Biochemist: The target is the STAS domain-containing protein from Micromonosporaceae, possibly one domain of a longer chain.
Target sequence: MTTRELRRVALDGELTIMTAAESKERLLTALPGSGGLRVDLAGVEEIDTAGLQVLLLTRREAESMSLPFELTAPAPGVAAVLALAGLTTAEEQ
The binder is an antibody Fv, with HC for the heavy variable chain and LC for the light. Residues are numbered sequentially along each chain as shown.
Starting binder: VH: EVKLVESGGGLVKPGGSLKLSCTASGIILSDFWMSWVRQIPEKRLEWVASISTFGYTLYPDSVKGRFTISRDNVRNILYLQMSSLRSEDTALYYCARGSNLDYWGQGTLVTVSS VL: DIVMTQAAFSNPVTLGTSASISCRSTKSLEEEDGYYFLYWYLQKPGQSPQLLIYQGTKLFSGVPDRFSSSGSGTDFTLRISRVEAEDVGVYYCAQWLDGSLTFGGGTKLEIK

Predicted structure:
């Protein structure tokens, strides 16, 4: 933990088709120069398939770079959707 | 041994186009974020493009719409297509590897002059 | 864009003594808990830039431990203990926050 510092990105509001391009840019641009990415979902109130694709794409990019990727603090409804898509949170790992 | 060799620089008139190449050996380019960084004569380093491992591209506003970074994974070559060139694009252009820019080529000189 | 500012020249130093090179940013580079993602590069005469320090304080492979980086917020310092003749060149700080990579203008290390 102390020798590897994950870059934190907090998302808020919607993670949906309406915000997917902005969210993708924020997440992918946080990876270069980092030791990995921690996405804080506490502020996310709504997620759809486009939002899930953004998270999955970012995870794949991080994995290809051999960098850790963590999702933290989803609200219960968001957590349920993440689980159906095979995205685990840091608490479940 | 990692080696990055840039080529394709030269003299071009304003408004012209030029395509730079970066040939890599000792690494697979698609495993890394790759960037083009230019050095304006005497001092300044300026980032001009990056491409992610899956092909997501980034550009500063100064070149957005005029420059395109791309990669040929079969030949292991990184490209920078430059168009609508201006005198302020005159620089030595380096390709650089990774999210930390931990390996740099020797650069290829682009001169934009009438 | 985040502007990185460096003085063009360091105070001249005697070989074997310490040198410090300053870098300032227009926006805080600190992440949670005081960590920051700053880079230092050296360009020796006639050479391409080479990475010295990445992700704030981490030494790149092969870089001697007489190089170190410190700082917080918007103010950062590269320290070189026991300066050697091979350390001559231009030192650049850099940052890659919010998808924009920017470099300082470079500081030339001068030896008396």
């Amino acid at each position: 933990m102390t020798t590897r510092e994950l870059r934190r990105v907090a998302l808020d509001g919607e993670l949906t088709i309406m915000t997917a391009a902005e969210s993708k840019e924020r997440l992918l641009t946080a990876l270069p120069g980092s030791g990995g990415l921690r996405v804080d979902l506490a502020g996310v109130e709504e997620i759809d398939t486009a939002g899930l694709q953004v998270l999955l794409l970012t995870r794949r990019e991080a994995e290809s770079m051999s960098l850790p990727f963590e999702l933290t603090a989803p609200a219960p409804g968001v957590a349920a959707v993440l689980a159906l898509a095979g995205l685990t949170t840091a608490e479940e790992q | 041994e990692v080696k990055l060799v840039e080529s394709g620089g030269g003299l071009v008139k304003p408004g012209g186009s030029l395509k730079l190449s970066c040939t890599a050996s000792g690494i697979i380019l698609s495993d890394f974020w790759m960037s083009w960084v230019r050095q304006i004569p005497e001092k300044r380093l300026e980032w001009v493009a990056s491409i992610s491992t899956f092909g997501y591209t980034l550009y500063p506003d100064s070149v957005k719409g005029r420059f395109t970074i791309s990669r040929d994974n079969v030949r292991n070559i990184l490209y920078l297509q430059m168009s609508s060139l201006r005198s302020e694009d005159t620089a030595l252009y380096y390709c650089a590897r990774g999210s930390n820019l931990d390996y740099w080529g020797q650069g290829t000189l682009v001169t934009v002059s009438s | 864009d985040i502007v990185m500012t460096q003085a063009a020249f360091s105070n001249p130093v005697t070989l074997g003594t310490s040198a410090s090179i300053s870098c300032r940013s227009t926006k805080s580079l600190e992440e949670e808990d005081g960590y920051y993602f700053l880079y230092w590069y050296l360009q020796k005469p006639g050479q391409s830039p080479q990475l010295l320090i990445y992700q704030g304080t981490k030494l790149f492979s092969g870089v001697p431990d007489r190089f170190s980086s410190s700082g917080s917020g918007t103010d950062f310092t590269l320290r070189i203990s026991r300066v050697e003749a091979e350390d001559v060149g231009v030192y650049y700080c850099a940052q890659w926050l919010d998808g924009s990579l920017t470099f300082g203008g470079g500081t030339k290390l001068e030896i008396k």
All the structures and binding effects we discuss are computed predictions; none has been measured.

Biochemist: The first trial makes three swaps. HC T53V and HC F54Y are in CDR-H2, where T53 hydrogen-bonds target E61 through both backbone and side chain, and F54 lies against R60, E61 and S64. LC F37Y is in CDR-L1, where F37 packs against E5, R7 and S34. What happens?

Structural biologist: Computed binding goes up, so all three swaps are carried forward into the parent. V53 keeps its backbone hydrogen bond to E61, loses the side-chain one and rests on S64. Y54 still covers R60 and E61, and Y37 now sits against R7, G33 and S34. HC W33 loses its hydrogen bond to E61, so the gain isn't free. One plausible contributor is the aromatic ring kept at both tyrosine positions, but the trial can't divide the credit.

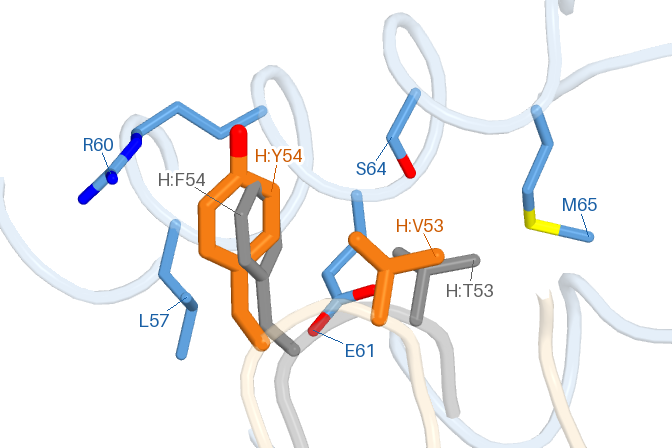
HC F54Y and T53V near target R60, E61 and S64, with the old side chains gray, the new ones orange and the target's residues blue. These views use one predicted model apiece and draw its polar contacts as dashes; some don't hold up in repeat predictions, and the text doesn't count them.

Biochemist: Next, HC Y54K and LC G99D. In the parent, Y54 packs on R60 and E61 and its backbone bonds E61. G99, in CDR-L3, only grazes T29. Does a lysine beside E61 help?

Structural biologist: Not on balance: the pair is expected to reduce affinity, and the parent stays. K54 keeps the backbone bond and lies along E61 and S64, but its contact with R60 is gone. D99 ends up near E25, another acid. W33 even regains its hydrogen bond to E61, which evidently doesn't compensate. Like charges at D99 and E25 may contribute, though the two swaps aren't separated.

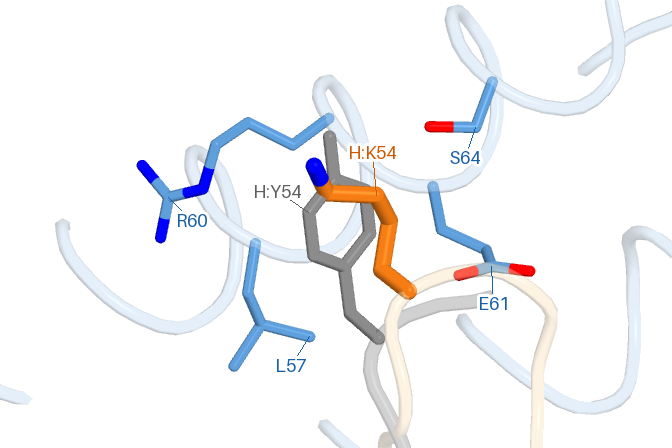
HC Y54K, shown with target R60, E61 and S64.

Biochemist: Then a small polar residue at the same place: HC Y54S, together with LC L97F. L97 is in CDR-L3 and makes a backbone hydrogen bond to R7.

Structural biologist: Computed binding goes down by a large margin, and the parent is unchanged. S54 bonds E61 through both side chain and backbone, yet it no longer reaches R60. F97 has only a light brush with R7, without the backbone bond. My inference is that serine is too small to replace the tyrosine's contact with R60, but F97 could account for much of the loss.

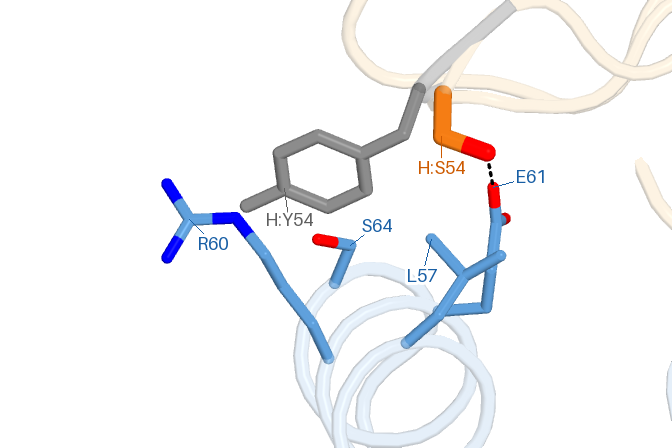
HC Y54S, shown with target R60, E61 and S64.

Biochemist: The following trial stays in CDR-H2 with HC S52N and HC Y56Q. S52 hydrogen-bonds E61, while Y56 packs on K24 and L28.

Structural biologist: A large predicted loss; neither swap is kept. The model doesn't settle on a reliable placement for this variant, so there are no new contacts to interpret. Glutamine does lack the aromatic ring that tyrosine lays on L28, which may matter, but that is chemistry speaking and not the predicted structure.

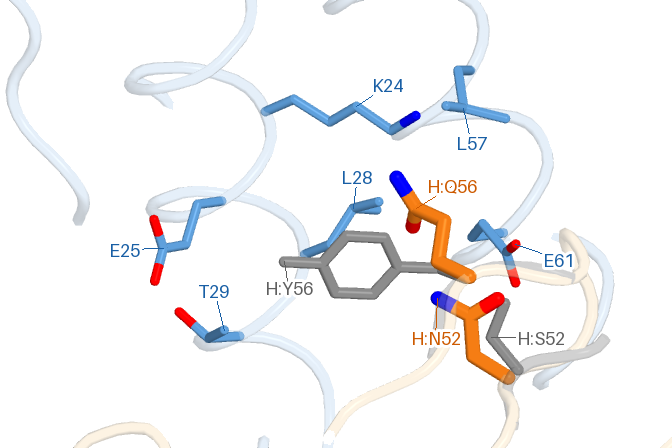
HC Y56Q and S52N, with the variant laid onto the earlier design's pose near target K24, L28 and E61.

Biochemist: Over to the light chain, with LC Y35K and LC D98T. Y35, in CDR-L1, has a slight contact with E5. D98, in CDR-L3, forms a salt bridge with R7.

Structural biologist: This pair is expected to reduce affinity greatly, so the parent stands. Again the binding pose is too uncertain to read contacts from. Threonine has no charge with which to replace aspartate's salt bridge to R7, a likely part of the problem. The share due to K35 is unknown.

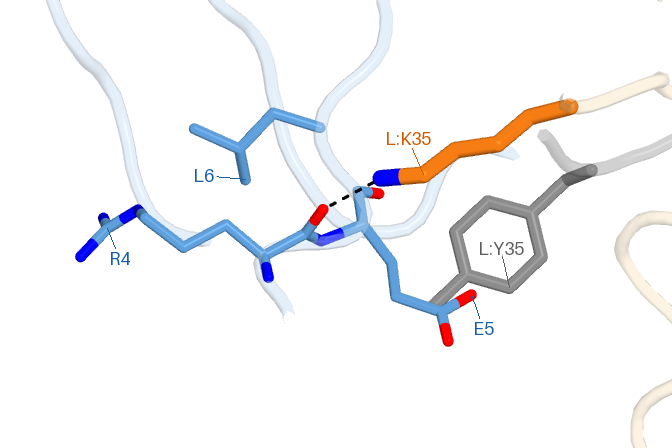
LC Y35K, shown with target R4, E5 and L6.

Biochemist: HC S52H and LC Y37F come next. S52 bonds E61, and Y37 packs on R7, G33 and S34. The second swap restores the starting residue.

Structural biologist: Computed binding falls far below the parent, which remains in place. No dependable pose emerges here either. The starting design held a well-defined interface with F37, so phenylalanine alone seems an incomplete explanation. Histidine is much bulkier than serine and may not fit beside E61, but that remains a guess.

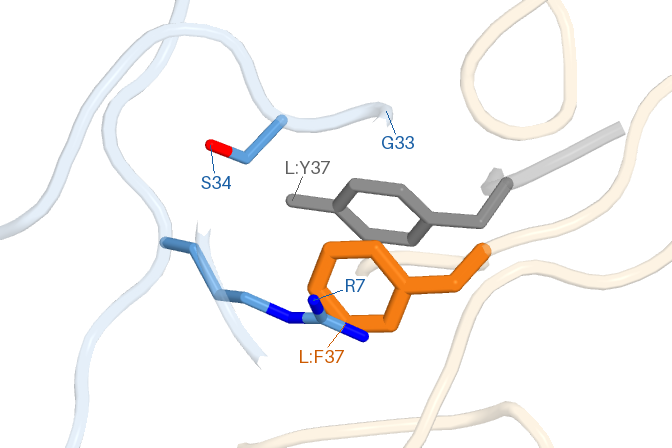
LC Y37F, shown with target R7, G33 and S34.

Biochemist: Now HC W33L and HC Y56K. W33, in CDR-H1, packs on P32 and M65; Y56 covers K24 and L28.

Structural biologist: Another steep drop in computed binding, and neither swap goes forward. The model can't place the variant with confidence. Both swaps remove an aromatic ring from a partly greasy surface, and K56 would also bring a positive charge towards K24. Either could hurt; the trial doesn't say which does.

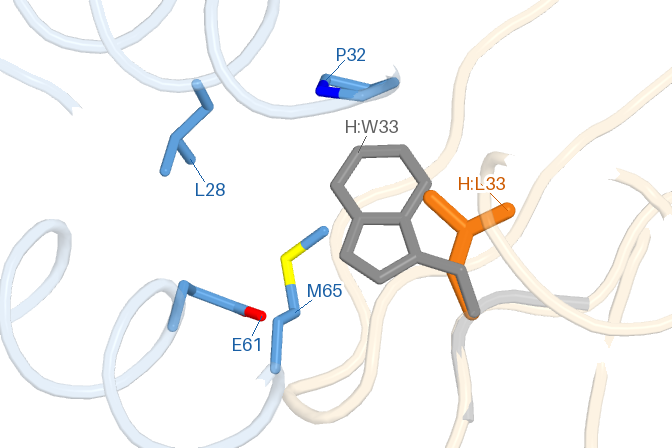
HC W33L, with the variant laid onto the earlier design's pose near target L28, P32 and M65.

Biochemist: What about LC Y39H with LC G99Q? The Y39 side chain hydrogen-bonds the backbone of G33, and G99 has its slight touch on T29.

Structural biologist: The pair is expected to reduce affinity severely, and the parent holds. H39 packs on G33 without the hydrogen bond. Q99 gains contact with E25 and T29, and HC S99 picks up a backbone-to-backbone bond with G33. Against that, LC D33 leaves E5 and Y37 leaves G33. These modest exchanges don't really explain so large a fall.

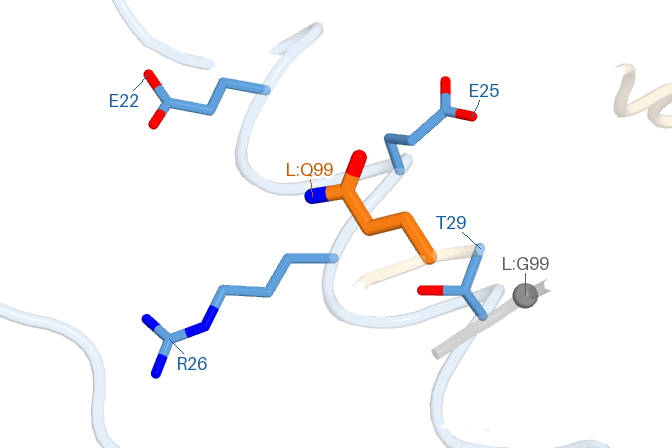
LC G99Q, shown with target E22, E25, R26 and T29.

Biochemist: The next trial pairs HC Y56F with LC E32D. Y56 packs on K24 and L28, and E32, in CDR-L1, makes a salt bridge with R8.

Structural biologist: Computed binding goes up, and both swaps join the parent. F56 spreads over K24, E25, L28 and T29. D32 has no lasting contact with the target, so the salt bridge to R8 is lost without sinking the design. LC Q55 also packs on G33. Phenylalanine is less polar than tyrosine and probably suits L28 better, though E32D came along with it.

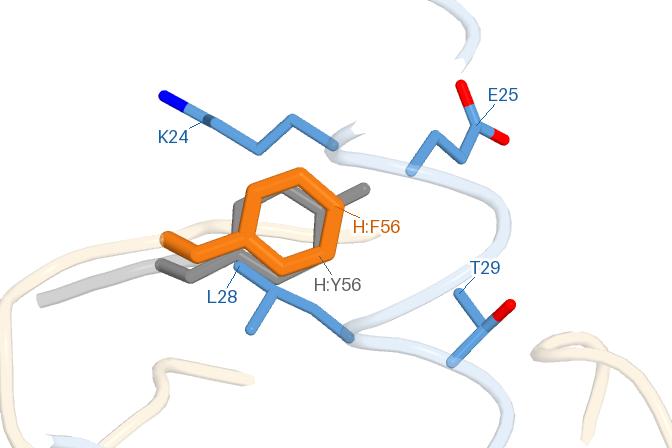
HC Y56F, shown with target K24, E25, L28 and T29.

Biochemist: From that new parent, three CDR-L1 swaps: LC D32E, LC D33P and LC Y39F. D32 has no steady contact, D33 packs on E5, L6 and R7, and Y39 lightly touches P32 and G33.

Structural biologist: Computed binding goes down, though not drastically, and the parent is kept. E32 now packs on E5, and F39 on G33, but P33 has no steady contact. LC Q55 also loses its hydrogen bond to the G33 backbone. Proline removes a negative charge from beside R7, which may be part of the cost; the three swaps can't be told apart.

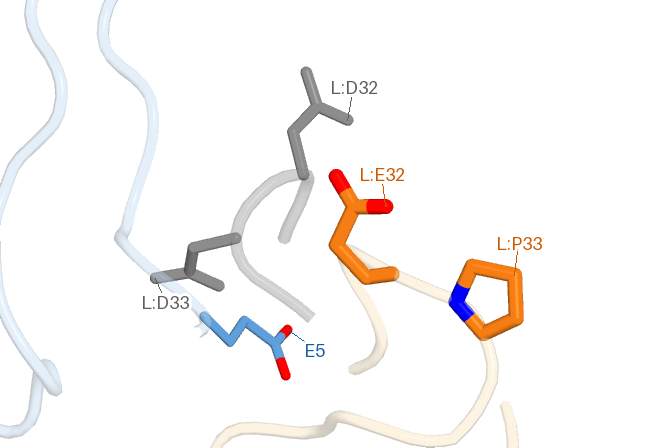
LC D33P and D32E near target E5, with the old binder laid onto the new pose.

Biochemist: Then LC E31D and LC L97V. E31 packs on R7 and forms a salt bridge with it, while L97 holds R7 by a backbone hydrogen bond.

Structural biologist: A large predicted loss, so the parent remains. D31 only skims L6, and V97 keeps a faint contact with R7 but no hydrogen bond. Aspartate is one carbon shorter than glutamate, and probably can't keep hold of R7 from this position. Both swaps weaken the grip on that arginine, so the blame is shared.

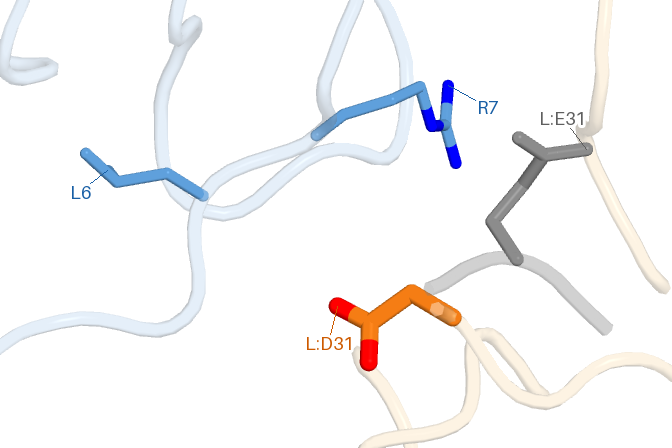
LC E31D, shown with target L6 and R7.

Biochemist: HC W33Y and LC Y35N follow. W33 packs on P32 and M65. Y35 makes only light contact with E5, G33, S34 and G35.

Structural biologist: The pair is expected to reduce affinity strongly; nothing is carried over. Y33 still covers P32 and M65, N35 packs on E5, and LC Y39 gains a hydrogen bond to the G33 backbone. Meanwhile HC F56 lets go of K24 and T29. Tyrosine's smaller ring system may fill the space less well, but the local contacts don't account for the size of the drop.

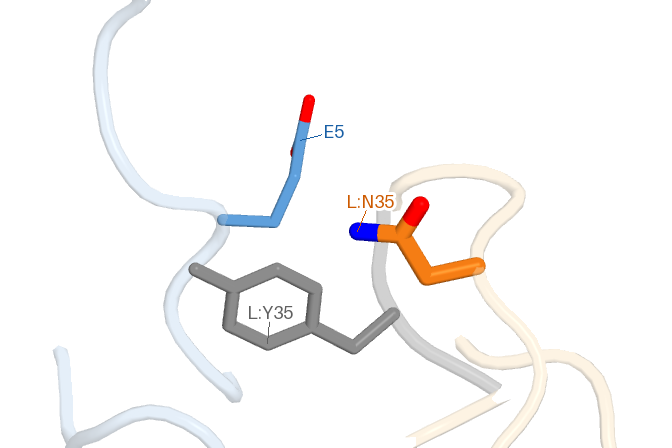
LC Y35N near target E5, with the old binder laid onto the new pose.

Biochemist: Now HC Y54D, LC D33Y and LC Y35S. Y54 packs on L57, R60 and E61, with its backbone bond to E61. D33 contacts E5, L6 and R7, and Y35 has those light touches.

Structural biologist: Computed binding drops sharply, and the parent survives. D54 keeps the backbone bond but loses R60 and puts an acid close to E61. Y33 barely meets R4, and S35 does little more with E5. W33 regains a hydrogen bond to E61, to no overall benefit. Repulsion between D54 and E61 is a reasonable suspect, alongside the two light-chain changes.

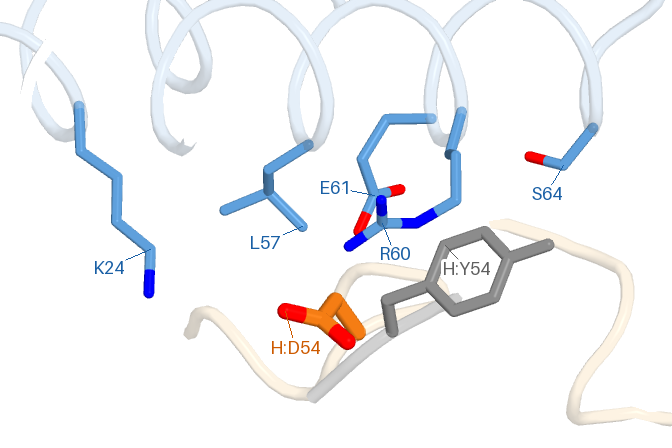
HC Y54D, shown with target K24, L57, R60, E61 and S64.

Biochemist: Next come HC N100Y, LC Q55S and LC D98L. N100, in CDR-H3, just touches G33. Q55, in CDR-L2, packs on G33 and its side chain bonds the backbones of G33 and S34. D98 is lightly against T29.

Structural biologist: Far weaker computed binding, so all three are dropped. S55 merely grazes E5, having lost both hydrogen bonds, and Y100 and L98 make only light contacts. HC F56 also loses K24, and HC S99 loses P32. Serine is probably too short to do glutamine's job, although the other swaps may share the damage.

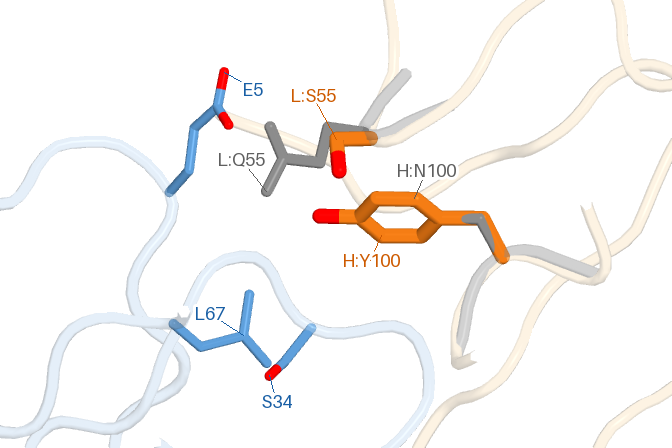
LC Q55S and HC N100Y near target E5, S34 and L67, with the old binder laid onto the new pose.

Biochemist: Then HC F56Y, HC N100E and LC Y35N. F56 packs on K24, E25, L28 and T29; N100 and Y35 have only their light contacts.

Structural biologist: The trio is expected to reduce affinity by a wide margin, and the parent stays. Y56 covers K24 and L28 but not E25 or T29. E100 finds no steady partner, and N35 packs on E5. LC D33 also comes away from E5 and L6. The narrower contact of the more polar tyrosine mirrors the earlier Y56F trial, but it can't be held solely responsible.

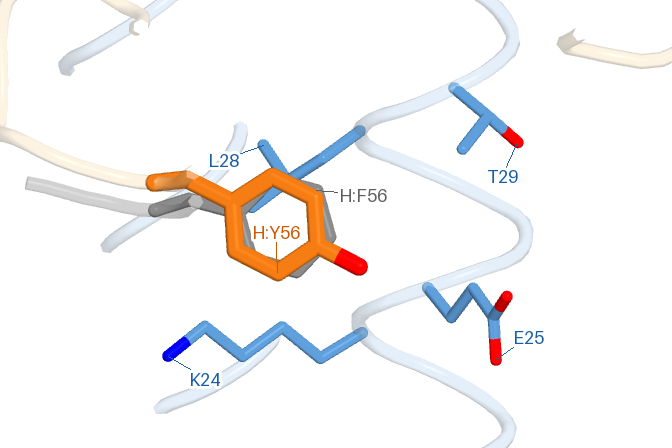
HC F56Y, shown with target K24, E25, L28 and T29.

Biochemist: How about HC S52V, LC Y37T and LC L97E? S52 bonds E61, Y37 packs on R7, G33 and S34, and L97 has its backbone bond to R7.

Structural biologist: Computed binding goes down heavily, with no change to the parent. V52 packs on E61 but its side chain can't hydrogen-bond it. T37 retains only weak touches on R7 and G33, and E97 has no stable contact. Losing polar and aromatic contacts together plausibly explains the direction, not each swap's share.

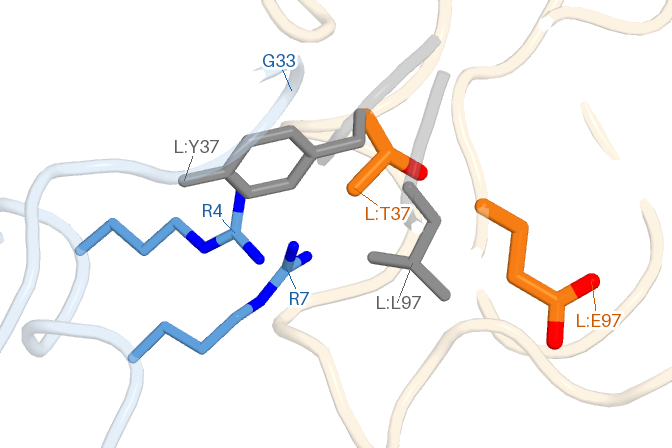
LC Y37T and L97E near target R4, R7 and G33, with the old binder laid onto the new pose.

Biochemist: And HC Y54N with HC S99D? Y54 packs on L57, R60 and E61 and has its backbone bond to E61. S99, in CDR-H3, packs on P32.

Structural biologist: The pair is expected to enhance affinity, and both swaps enter the parent. N54 keeps R60 and the backbone bond, while its side chain hydrogen-bonds E61 and S64. D99 stays on P32 and its side chain bonds the G33 backbone. W33 regains its bond to E61, though LC Q55 loses its bond to S34. Asparagine's neutral, polar side chain seems well matched to E61 and S64, but S99D may deserve part of the credit.

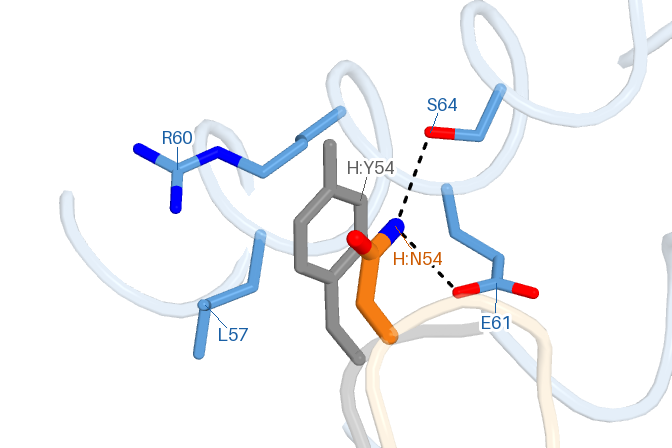
HC Y54N, shown with target L57, R60, E61 and S64.

Biochemist: That completes the trials. Which design is the overall best?

Structural biologist: The current parent, with HC T53V, Y54N (F54 at the start), Y56F and S99D, plus LC F37Y and E32D. Its computed binding is far better than the starting design's.
Final binder: VH: EVKLVESGGGLVKPGGSLKLSCTASGIILSDFWMSWVRQIPEKRLEWVASISVNGFTLYPDSVKGRFTISRDNVRNILYLQMSSLRSEDTALYYCARGDNLDYWGQGTLVTVSS VL: DIVMTQAAFSNPVTLGTSASISCRSTKSLEEDDGYYYLYWYLQKPGQSPQLLIYQGTKLFSGVPDRFSSSGSGTDFTLRISRVEAEDVGVYYCAQWLDGSLTFGGGTKLEIK

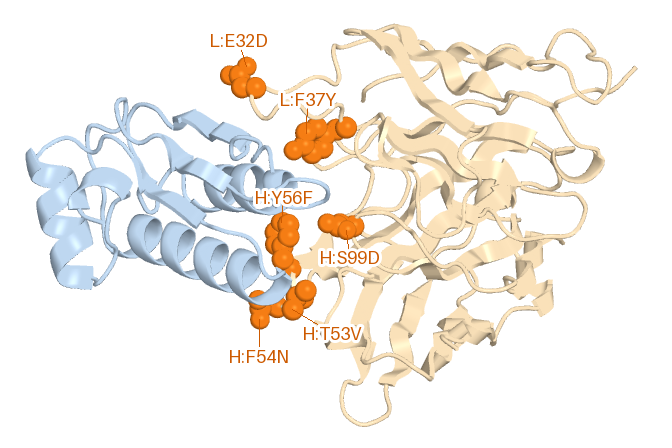
The whole final complex, with the target pale blue, the binder pale orange and the side chains that differ from the start as orange spheres.

Biochemist: So what does this target want from a binder?

Structural biologist: On the heavy chain, the predictions favor a large aromatic at 33, over L28, P32 and M65, and a small hydrogen-bonding serine at 52 for E61. Position 54 should satisfy E61 without giving up R60: asparagine does both, while lysine, serine and aspartate all lose R60. Position 56 favors phenylalanine against K24, E25 and L28. At 99, aspartate can bond the G33 backbone.

Biochemist: And on the light chain?

Structural biologist: R7 is the anchor. The predictions favor glutamate at 31, aspartate at 33, an aromatic at 37 and leucine at 97, whose backbone bond to R7 disappears with phenylalanine, valine or glutamate. Glutamine at 55 reaches the G33 backbone. Y35 looks peripheral, yet every trial that replaces it fares far worse, always with other swaps present, so changing it is a risk.

Biochemist: What should be avoided?

Structural biologist: Acids crowding E61 or E25, shortened side chains where R7 or G33 must be reached, and loss of the aromatics at HC 33 and 56. Because every trial combines swaps, these are leanings to test one at a time, not settled rules.